The target is TusB, a sulfurtransferase complex subunit from Simiduia: MTTLHIVSKSLANADVQIALVTAQKKDAIVLIGDAVYALFDKSTIETKAKIFALSPDLNARGLDISTDTIQTIVELVDYAGFVKLTESHHPIVSWY

The starting binder is a nanobody: EVQLVESGGGLVQPGGSLRLSCAASGRTARTLFMGWYRQAPGKGRELVAGILVESGLTGYADSVKGRFTISRDNAKNTLYLQMNSLRPEDTAVYYCAFLVPPTRTPPAVVHRYWGQGTLVTVSS

Computed backbone of the complex, before any changes:
């Protein structure tokens, strides 16, 4: 199973946290919108899945992780990268 | 269920303009992404322009930046692609696509819906 989880508000939500804990290594989680703030609360980021964050949403909020160790577990994607994630994963699940 | 219907394609000379429309019907609430794709003969389908609905953030393929503009009208539930300075290389069938959760309650399984396409031919 190669599920994409799109999270747009918060990783702290209990149902989202259950999804993170049960996710498989081939699964992906992409943080968009306000969910990008989770990169500054690493306690909510515990998962086997690969974690992505939409860099335009970081930029829109004035957030910079270029000097933060979170970059070792999060891959930044641009607009084209986000679209590719939605095309390479099935099912796609949205958390808002 | 969501239905998408494209219109506005046609034959146009190089340097001309066209405006594509994508009329959406059905349950489009909570749409995450709206985009225009195109497929030239013998080639794969490629993303041309898109909107992330929540933020309003737009993006374009490098080959169309500065020439194409994506926009939407929420009241009419319609997505547009304004295509200016058209080139023969823009000749393709253009499709709109929406990524739409089918329910309001998370977790919501997201579906990608496609229109049937509209042909754009740029030729002398």
């Amino acid at each position: 199973m190669t599920t994409l989880h799109i999270v747009s508000k918060s990783l702290a939500n209990a149902d989202v946290q259950i999804a993170l804990v049960t996710a498989q290594k081939k699964d992906a989680i992409v943080l968009i919108g306000d969910a990008v703030y989770a990169l500054f609360d690493k306690s909510t980021i515990e998962t086997k899945a690969k974690i992505f964050a939409l860099s335009p949403d970081l930029n829109a909020r004035g957030l910079d992780i270029s000097t933060d160790t979170i970059q070792t577990i999060v891959e930044l994607v641009d607009y084209a990268g986000f679209v590719k994630l939605t095309e390479s994963h099935h099912p796609i699940v949205s958390w808002y | 269920e969501v239905q998408l219907v494209e219109s506005g394609g046609g034959l146009v000379q190089p340097g001309g303009s066209l405006r594509l429309s994508c009329a959406a019907s059905g349950r489009t609430a909570r749409t995450l992404f709206m985009g225009w794709y195109r497929q030239a003969p013998g080639k794969g389908r490629e993303l041309v322009a898109g909107i992330l609905v929540e933020s309003g953030l737009t993006g374009y393929a490098d080959s169309v930046k500065g020439r194409f503009t994506i926009s939407r009208d929420n009241a009419k539930n319609t997505l547009y692609l304004q295509m200016n300075s058209l080139r023969p290389e823009d000749t393709a069938v253009y499709y709109c696509a929406f990524l739409v959760p089918p329910t309001r309650t998370p977790p919501a399984v997201v579906h990608r819906y496609w229109g049937q396409g509209t042909l754009v031919t740029v030729s002398s």

The site on TusB combines a helical surface, including Asp57, Ala60, Arg61, Tyr79, Phe82, Val83 and Thr86, with a strand that runs from Ile92 toward the terminal Tyr96. The nanobody begins with CDR2, Phe33 of CDR1 and part of its framework against the helices, while CDR3 lies along the strand. Numbering is sequential along each chain, not by an antibody scheme.

All structures and changes in binding described here are predicted, not measured. Each mutant is made from, and compared with, the best design so far, called the template.

The predicted effect of G59Y on binding is neutral. Gly59 in CDR2 only grazes target Tyr79, whereas the tyrosine rests against both Tyr79 and Ala80. The added contact brings no evident advantage, and the substitution is not kept.

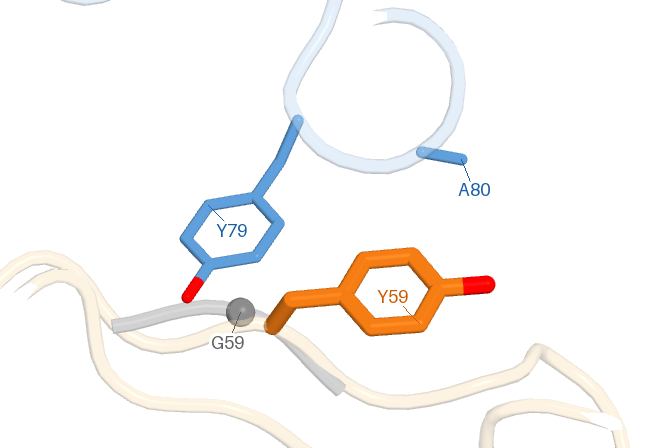
G59Y beside target Tyr79 and Ala80, with the old residue in gray, the new one in orange and the target's residues in blue. Here and below, any dashes link polar atoms that lie close in one sampled model; the discussion ignores those that don't recur across predictions.

Predicted affinity is compromised by L99F. Either side chain at this CDR3 position meets target Thr86, but in the mutant binder Phe33 leaves target Val83 and binder Arg112 loses a hydrogen bond to Thr86. The rigid ring may crowd its neighbors out of position.

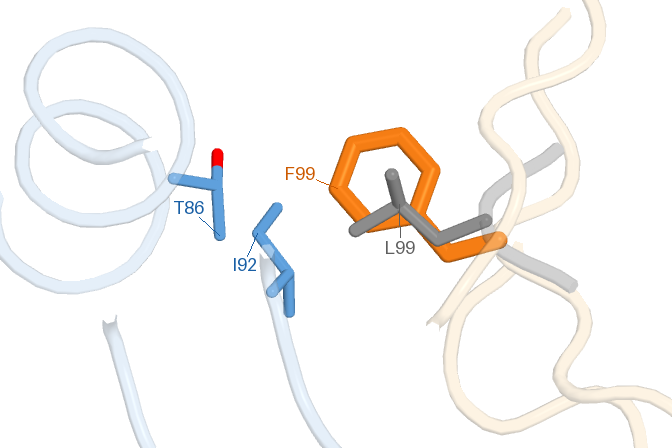
L99F with target Thr86 and Ile92.

With A108S in place, TusB is expected to be engaged about as well as by the template. This CDR3 residue keeps its backbone hydrogen bond to the backbone of target Ser94. Such a bond does not involve the side chain, which probably explains why a hydroxyl matters little.

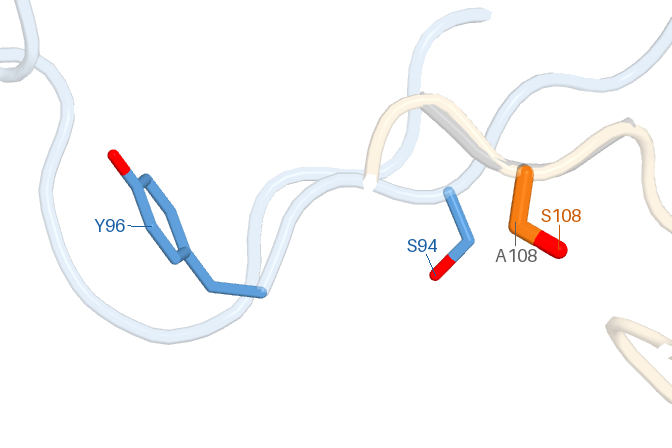
A108S with target Ser94 and Tyr96.

The computed effect of V110T is neutral. Like valine, threonine at this CDR3 position lies against target Ile92 and pairs with its backbone, but it exchanges packing against target Ser94 for a hydrogen bond. That bond may only repay the cost of taking the hydroxyl out of water.

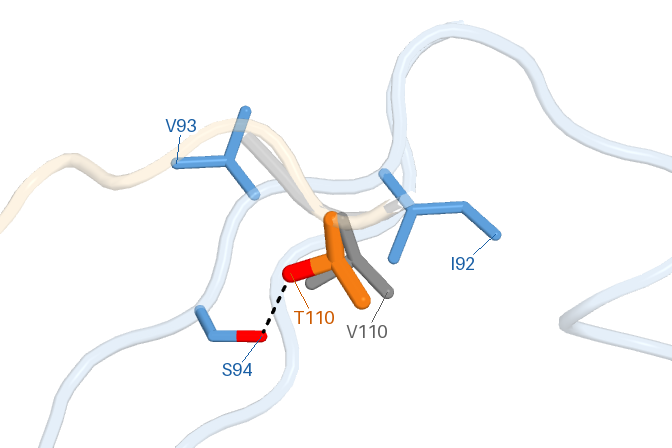
V110T with target Ile92, Val93 and Ser94.

For T103W+R104M in CDR3, modelled affinity is essentially unaltered. Thr103 brushes target Tyr96, while the tryptophan finds no lasting partner. Met104 preserves the backbone hydrogen bond that Arg104 makes to Tyr96, suggesting that this contact does not need a positive charge.

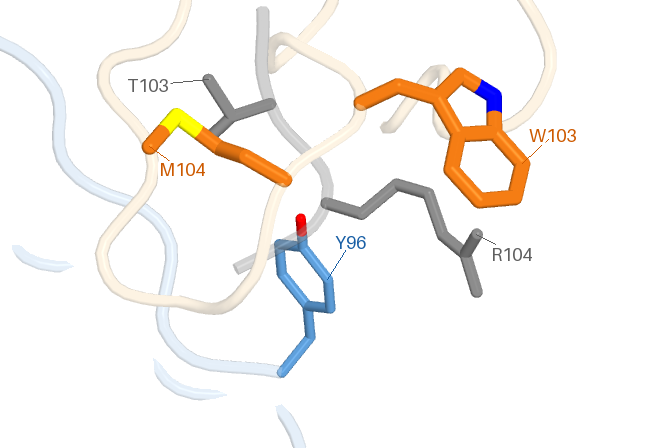
T103W+R104M with target Tyr96.

With G59A, the nanobody is predicted to engage TusB less well than the template does. Alanine reaches target Tyr79, but binder Arg112 loses its packing against target Thr86. Since the much larger tyrosine is tolerated here, simple crowding does not explain the result.

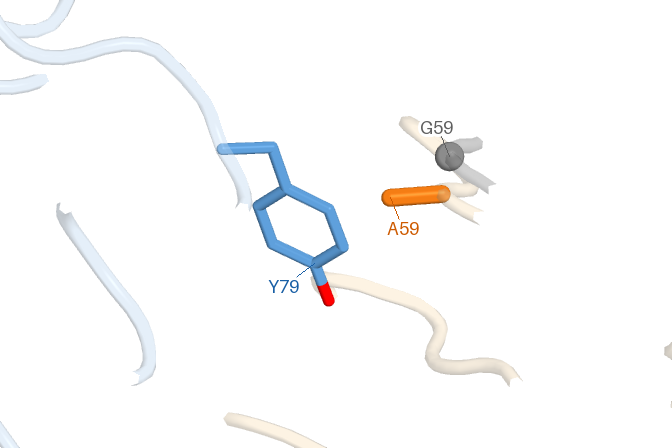
G59A with target Tyr79.

The effect of G50N on predicted binding is favorable. Gly50 in CDR2 has no stable contact with TusB, whereas asparagine lies against target Tyr79. Its neighbors rearrange: framework Leu47 gains contact with Tyr79, binder Leu52 and Leu57 draw away from it, and Leu57 settles against target Asp57 and Ala60. A modest side chain seems to fill a gap and reseat CDR2 on the helices. This mutant becomes the template.

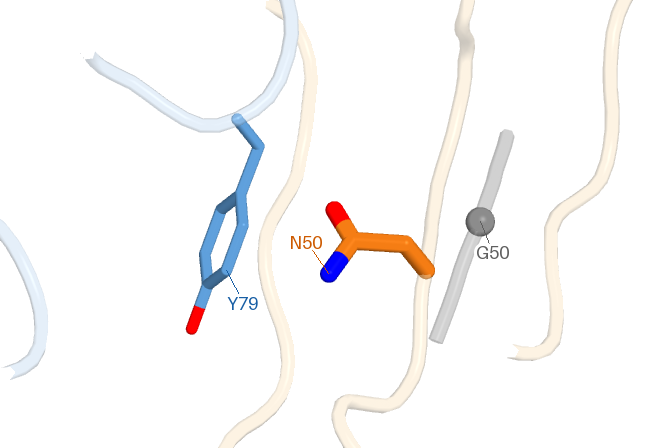
G50N with target Tyr79.

Computed affinity falls with N50V. Valine still meets target Tyr79, but binder Leu47 and Leu57 lose the contacts that came with asparagine. Gains elsewhere, including a hydrogen bond from binder Tyr37 to target Glu87, apparently do not compensate. The shape or polarity of asparagine may matter more than merely touching the ring.

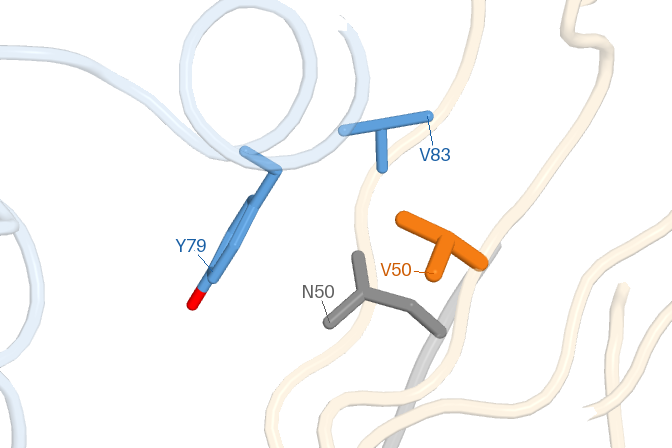
N50V with target Tyr79 and Val83.

With S55D in place, TusB is predicted to be engaged better than by the template. Ser55 in CDR2 makes only glancing contact with target Asp57. Aspartate forms a salt bridge with target Arg61, although it also brings a like charge close to Asp57. The attraction plausibly outweighs the repulsion, and S55D is carried forward with G50N.

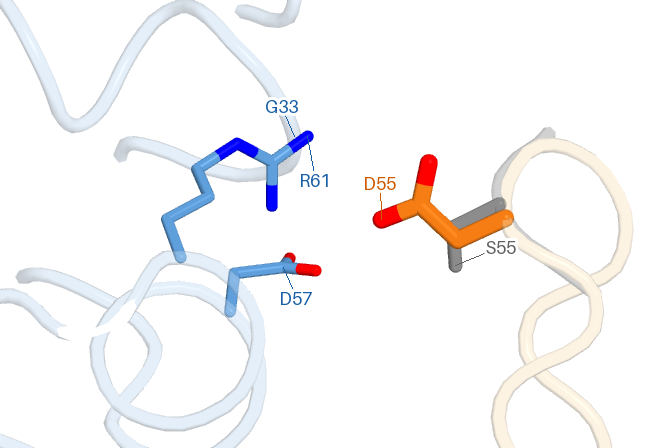
S55D with target Gly33, Asp57 and Arg61.

The modelled effect of L99K is strongly detrimental. In the template, binder Leu99 sits against target Phe82 and Thr86. The mutant cannot be placed reliably on TusB, so its contacts are unknown, but burying a charge at this largely nonpolar spot would be costly.

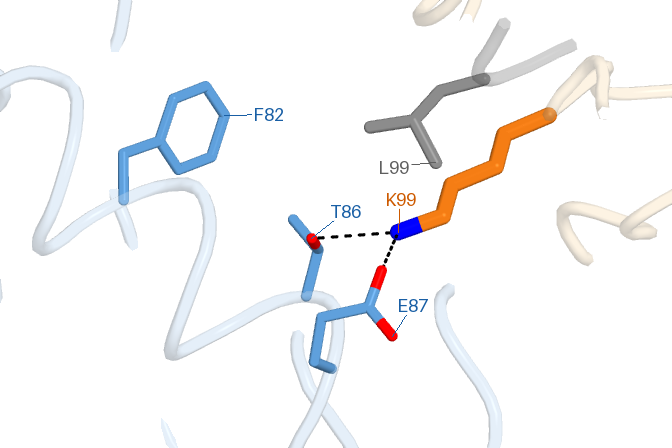
L99K with target Phe82, Thr86 and Glu87.

Predicted affinity is severely compromised by L57T. Binder Leu57 covers target Asp57 and Ala60, and with threonine no dependable model of the complex emerges. The shorter, more polar side chain may be unable to span the distance to this helix.

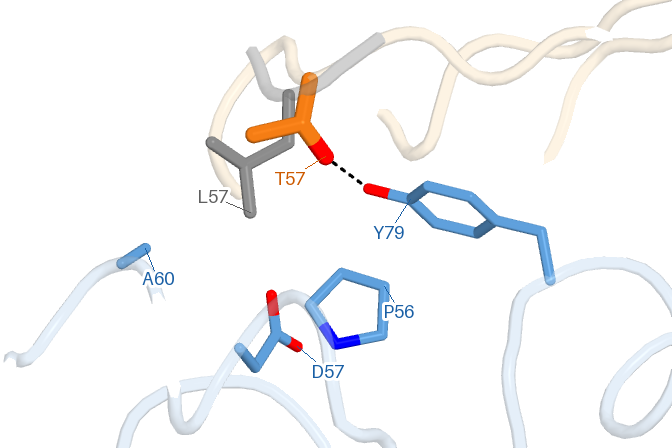
L57T with target Pro56, Asp57, Ala60 and Tyr79.

With N50G, the nanobody is expected to engage TusB far less well than the template does. The reversion removes the side chain that meets target Tyr79 and leaves the binding geometry uncertain. This mutant differs from the starting nanobody only by S55D, which suggests that the benefit of binder Asp55 depends on Asn50 positioning the loop.

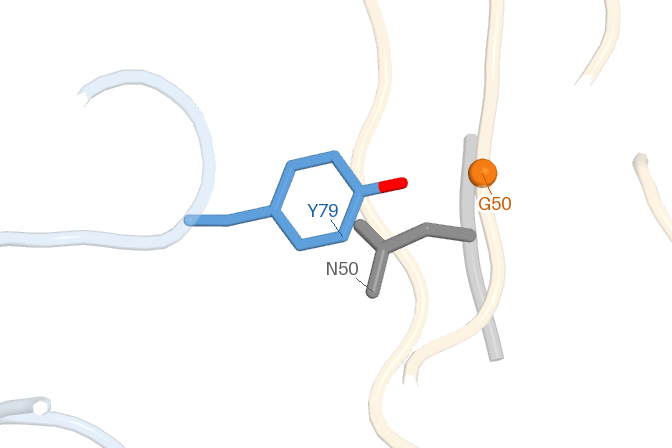
N50G with target Tyr79.

The computed effect of L52R+D55W is strongly detrimental. In the template, binder Leu52 lightly touches target Ile32, Leu54, Asp57 and Tyr79, and binder Asp55 pairs with target Arg61. The mutant has no well-defined placement. A charge among mostly nonpolar neighbors, the loss of the salt bridge or the bulk of tryptophan could each be responsible.

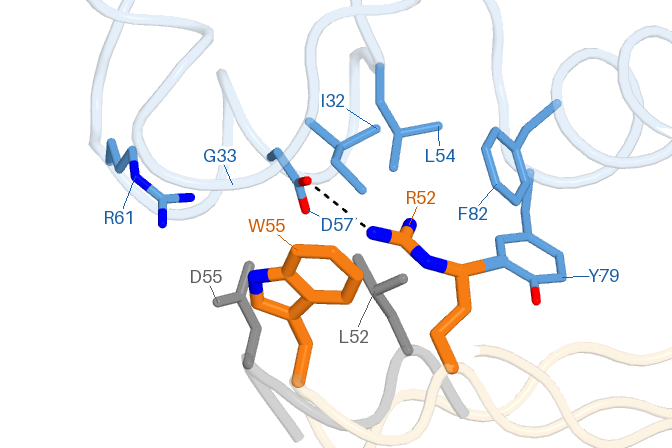
L52R+D55W with target residues including Ile32, Leu54, Asp57, Arg61 and Tyr79.

Modelled affinity is reduced by P107D. Pro107 in CDR3 rests on target Trp95, whereas aspartate contacts Tyr96 instead. Binder Arg30, Pro101 and Thr103 all lose interactions with Tyr96, although binder Val109 gains one with target Pro91. Proline probably both suits the aromatic face of tryptophan and holds the loop in shape.

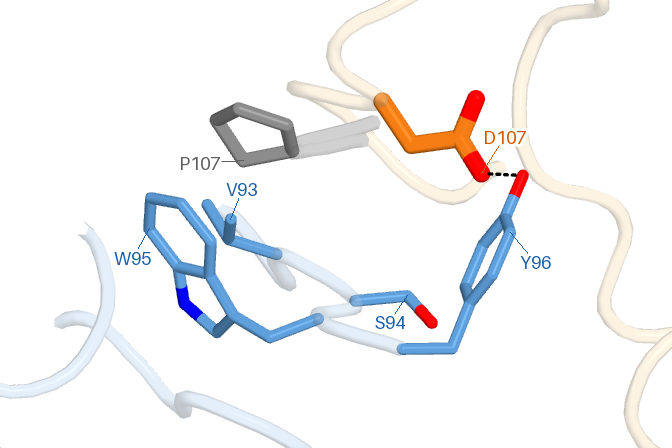
P107D with target Val93, Ser94, Trp95 and Tyr96.

With E54I+R104P in place, predicted engagement of TusB is better than with the template. Position 54 in CDR2 only skims target Ser8 before and after, and Pro104 in CDR3 retains the backbone hydrogen bond to target Tyr96, while binder Arg30 loses contact with that tyrosine. These contacts do not explain the gain. Proline may stiffen the loop, but neither substitution can be credited alone, and both enter the template.

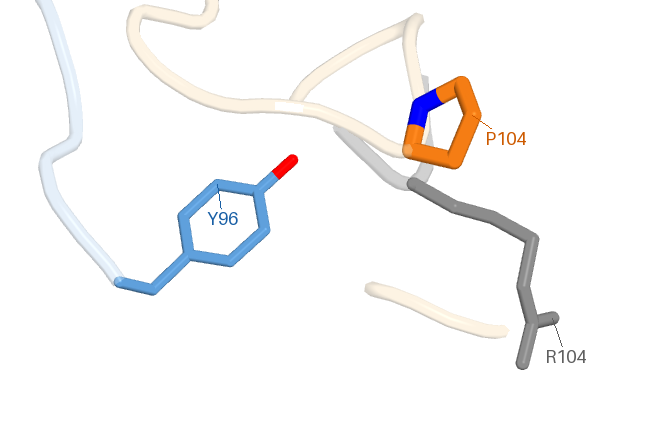
R104P with target Tyr96.

The predicted effect of L99M is neutral. Methionine lies against target Thr86 as leucine does, and binder Arg30 returns to target Tyr96. Being flexible and nonpolar, methionine may fit where a rigid ring or a charge does not. The template keeps leucine.

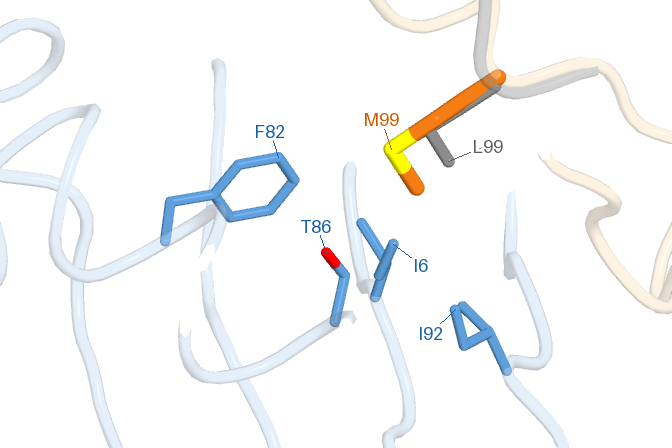
L99M with target Ile6, Phe82, Thr86 and Ile92.

Computed affinity is improved by P101T. Pro101 in CDR3 presses against target Tyr96, whereas threonine only brushes Ser94 and Tyr96. Binder Arg30 regains its contact with Tyr96, and binder Leu99 loses its packing against target Thr86. The loops may settle more comfortably, though the contacts offer no clear reason. The substitution is kept.

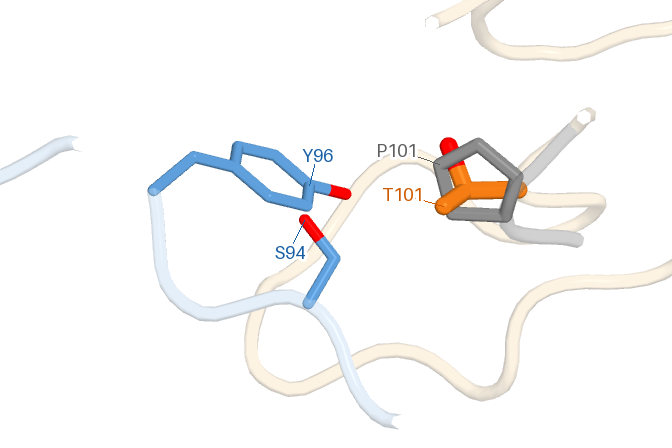
P101T with target Ser94 and Tyr96.

With F33T, the nanobody is predicted to engage TusB much less well than the template does. Phe33 in CDR1 packs against target Phe82 and Val83, while threonine scarcely reaches Tyr79 and Phe82. Binder Leu47, Leu57 and Leu99 also lose their respective contacts with target Tyr79, Ala60 and Phe82. Some new contacts form nearby, but the large ring appears to anchor the whole hydrophobic cluster.

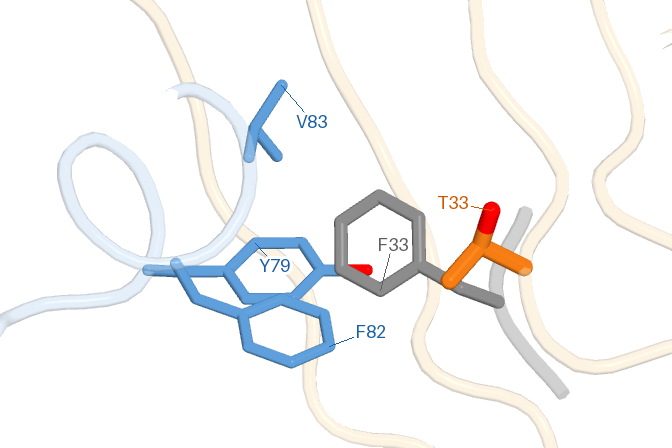
F33T with target Tyr79, Phe82 and Val83.

The modelled effect of N50W is strongly detrimental. Binder Asn50 fits against target Tyr79, but with tryptophan no trustworthy arrangement of the complex is found. The indole is probably too large for a space that glycine leaves empty and asparagine fills.

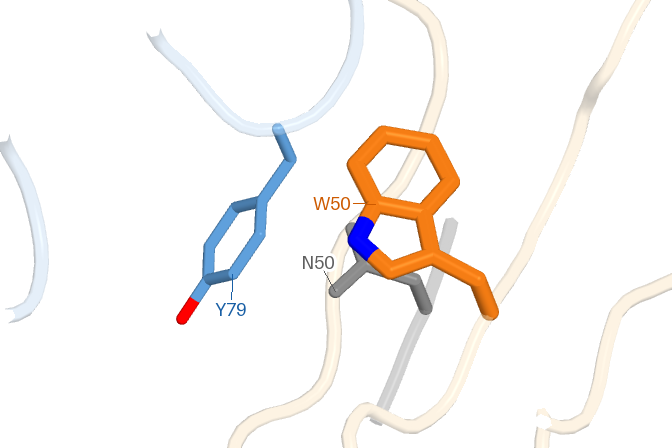
N50W with target Tyr79.

The best design carries G50N+E54I+S55D+P101T+R104P and is predicted to bind far better than the starting nanobody, with a confidently modelled interface. Its sequence is: EVQLVESGGGLVQPGGSLRLSCAASGRTARTLFMGWYRQAPGKGRELVANILVIDGLTGYADSVKGRFTISRDNAKNTLYLQMNSLRPEDTAVYYCAFLVTPTPTPPAVVHRYWGQGTLVTVSS

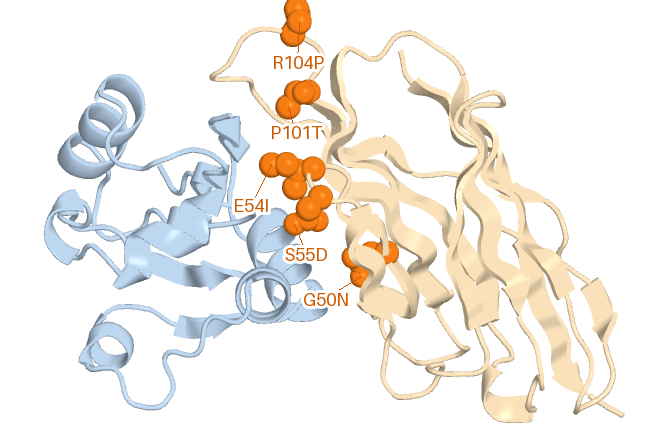
The final complex, with TusB in pale blue, the nanobody in pale orange and the side chains that differ from the start as orange spheres.

Against the TusB helices, the predictions favor closely fitted, mostly nonpolar packing. Binder Phe33 supplies a large ring for target Phe82 and Val83, supported by framework Leu47 and by leucine or methionine at binder position 99. Binder Leu57 reaches target Asp57 and Ala60, and asparagine is the best of the residues tried at binder position 50, facing target Tyr79. With that asparagine present, aspartate is favored at binder position 55, although its salt bridge to target Arg61 does not persist in the final model.

Along the strand, binder positions 108 and 110 pair backbone to backbone with target Ser94 and Ile92, and each tolerates a polar side chain of similar size. Binder Pro107 covers target Trp95, and binder Arg112 hydrogen-bonds to target Thr86. The predictions also favor binder Thr101 and the pair Ile54 and Pro104, for less evident reasons. They disfavor threonine at binder positions 33 and 57, glycine, valine or tryptophan at 50, lysine or phenylalanine at 99, aspartate at 107, alanine at 59, and the combination L52R+D55W.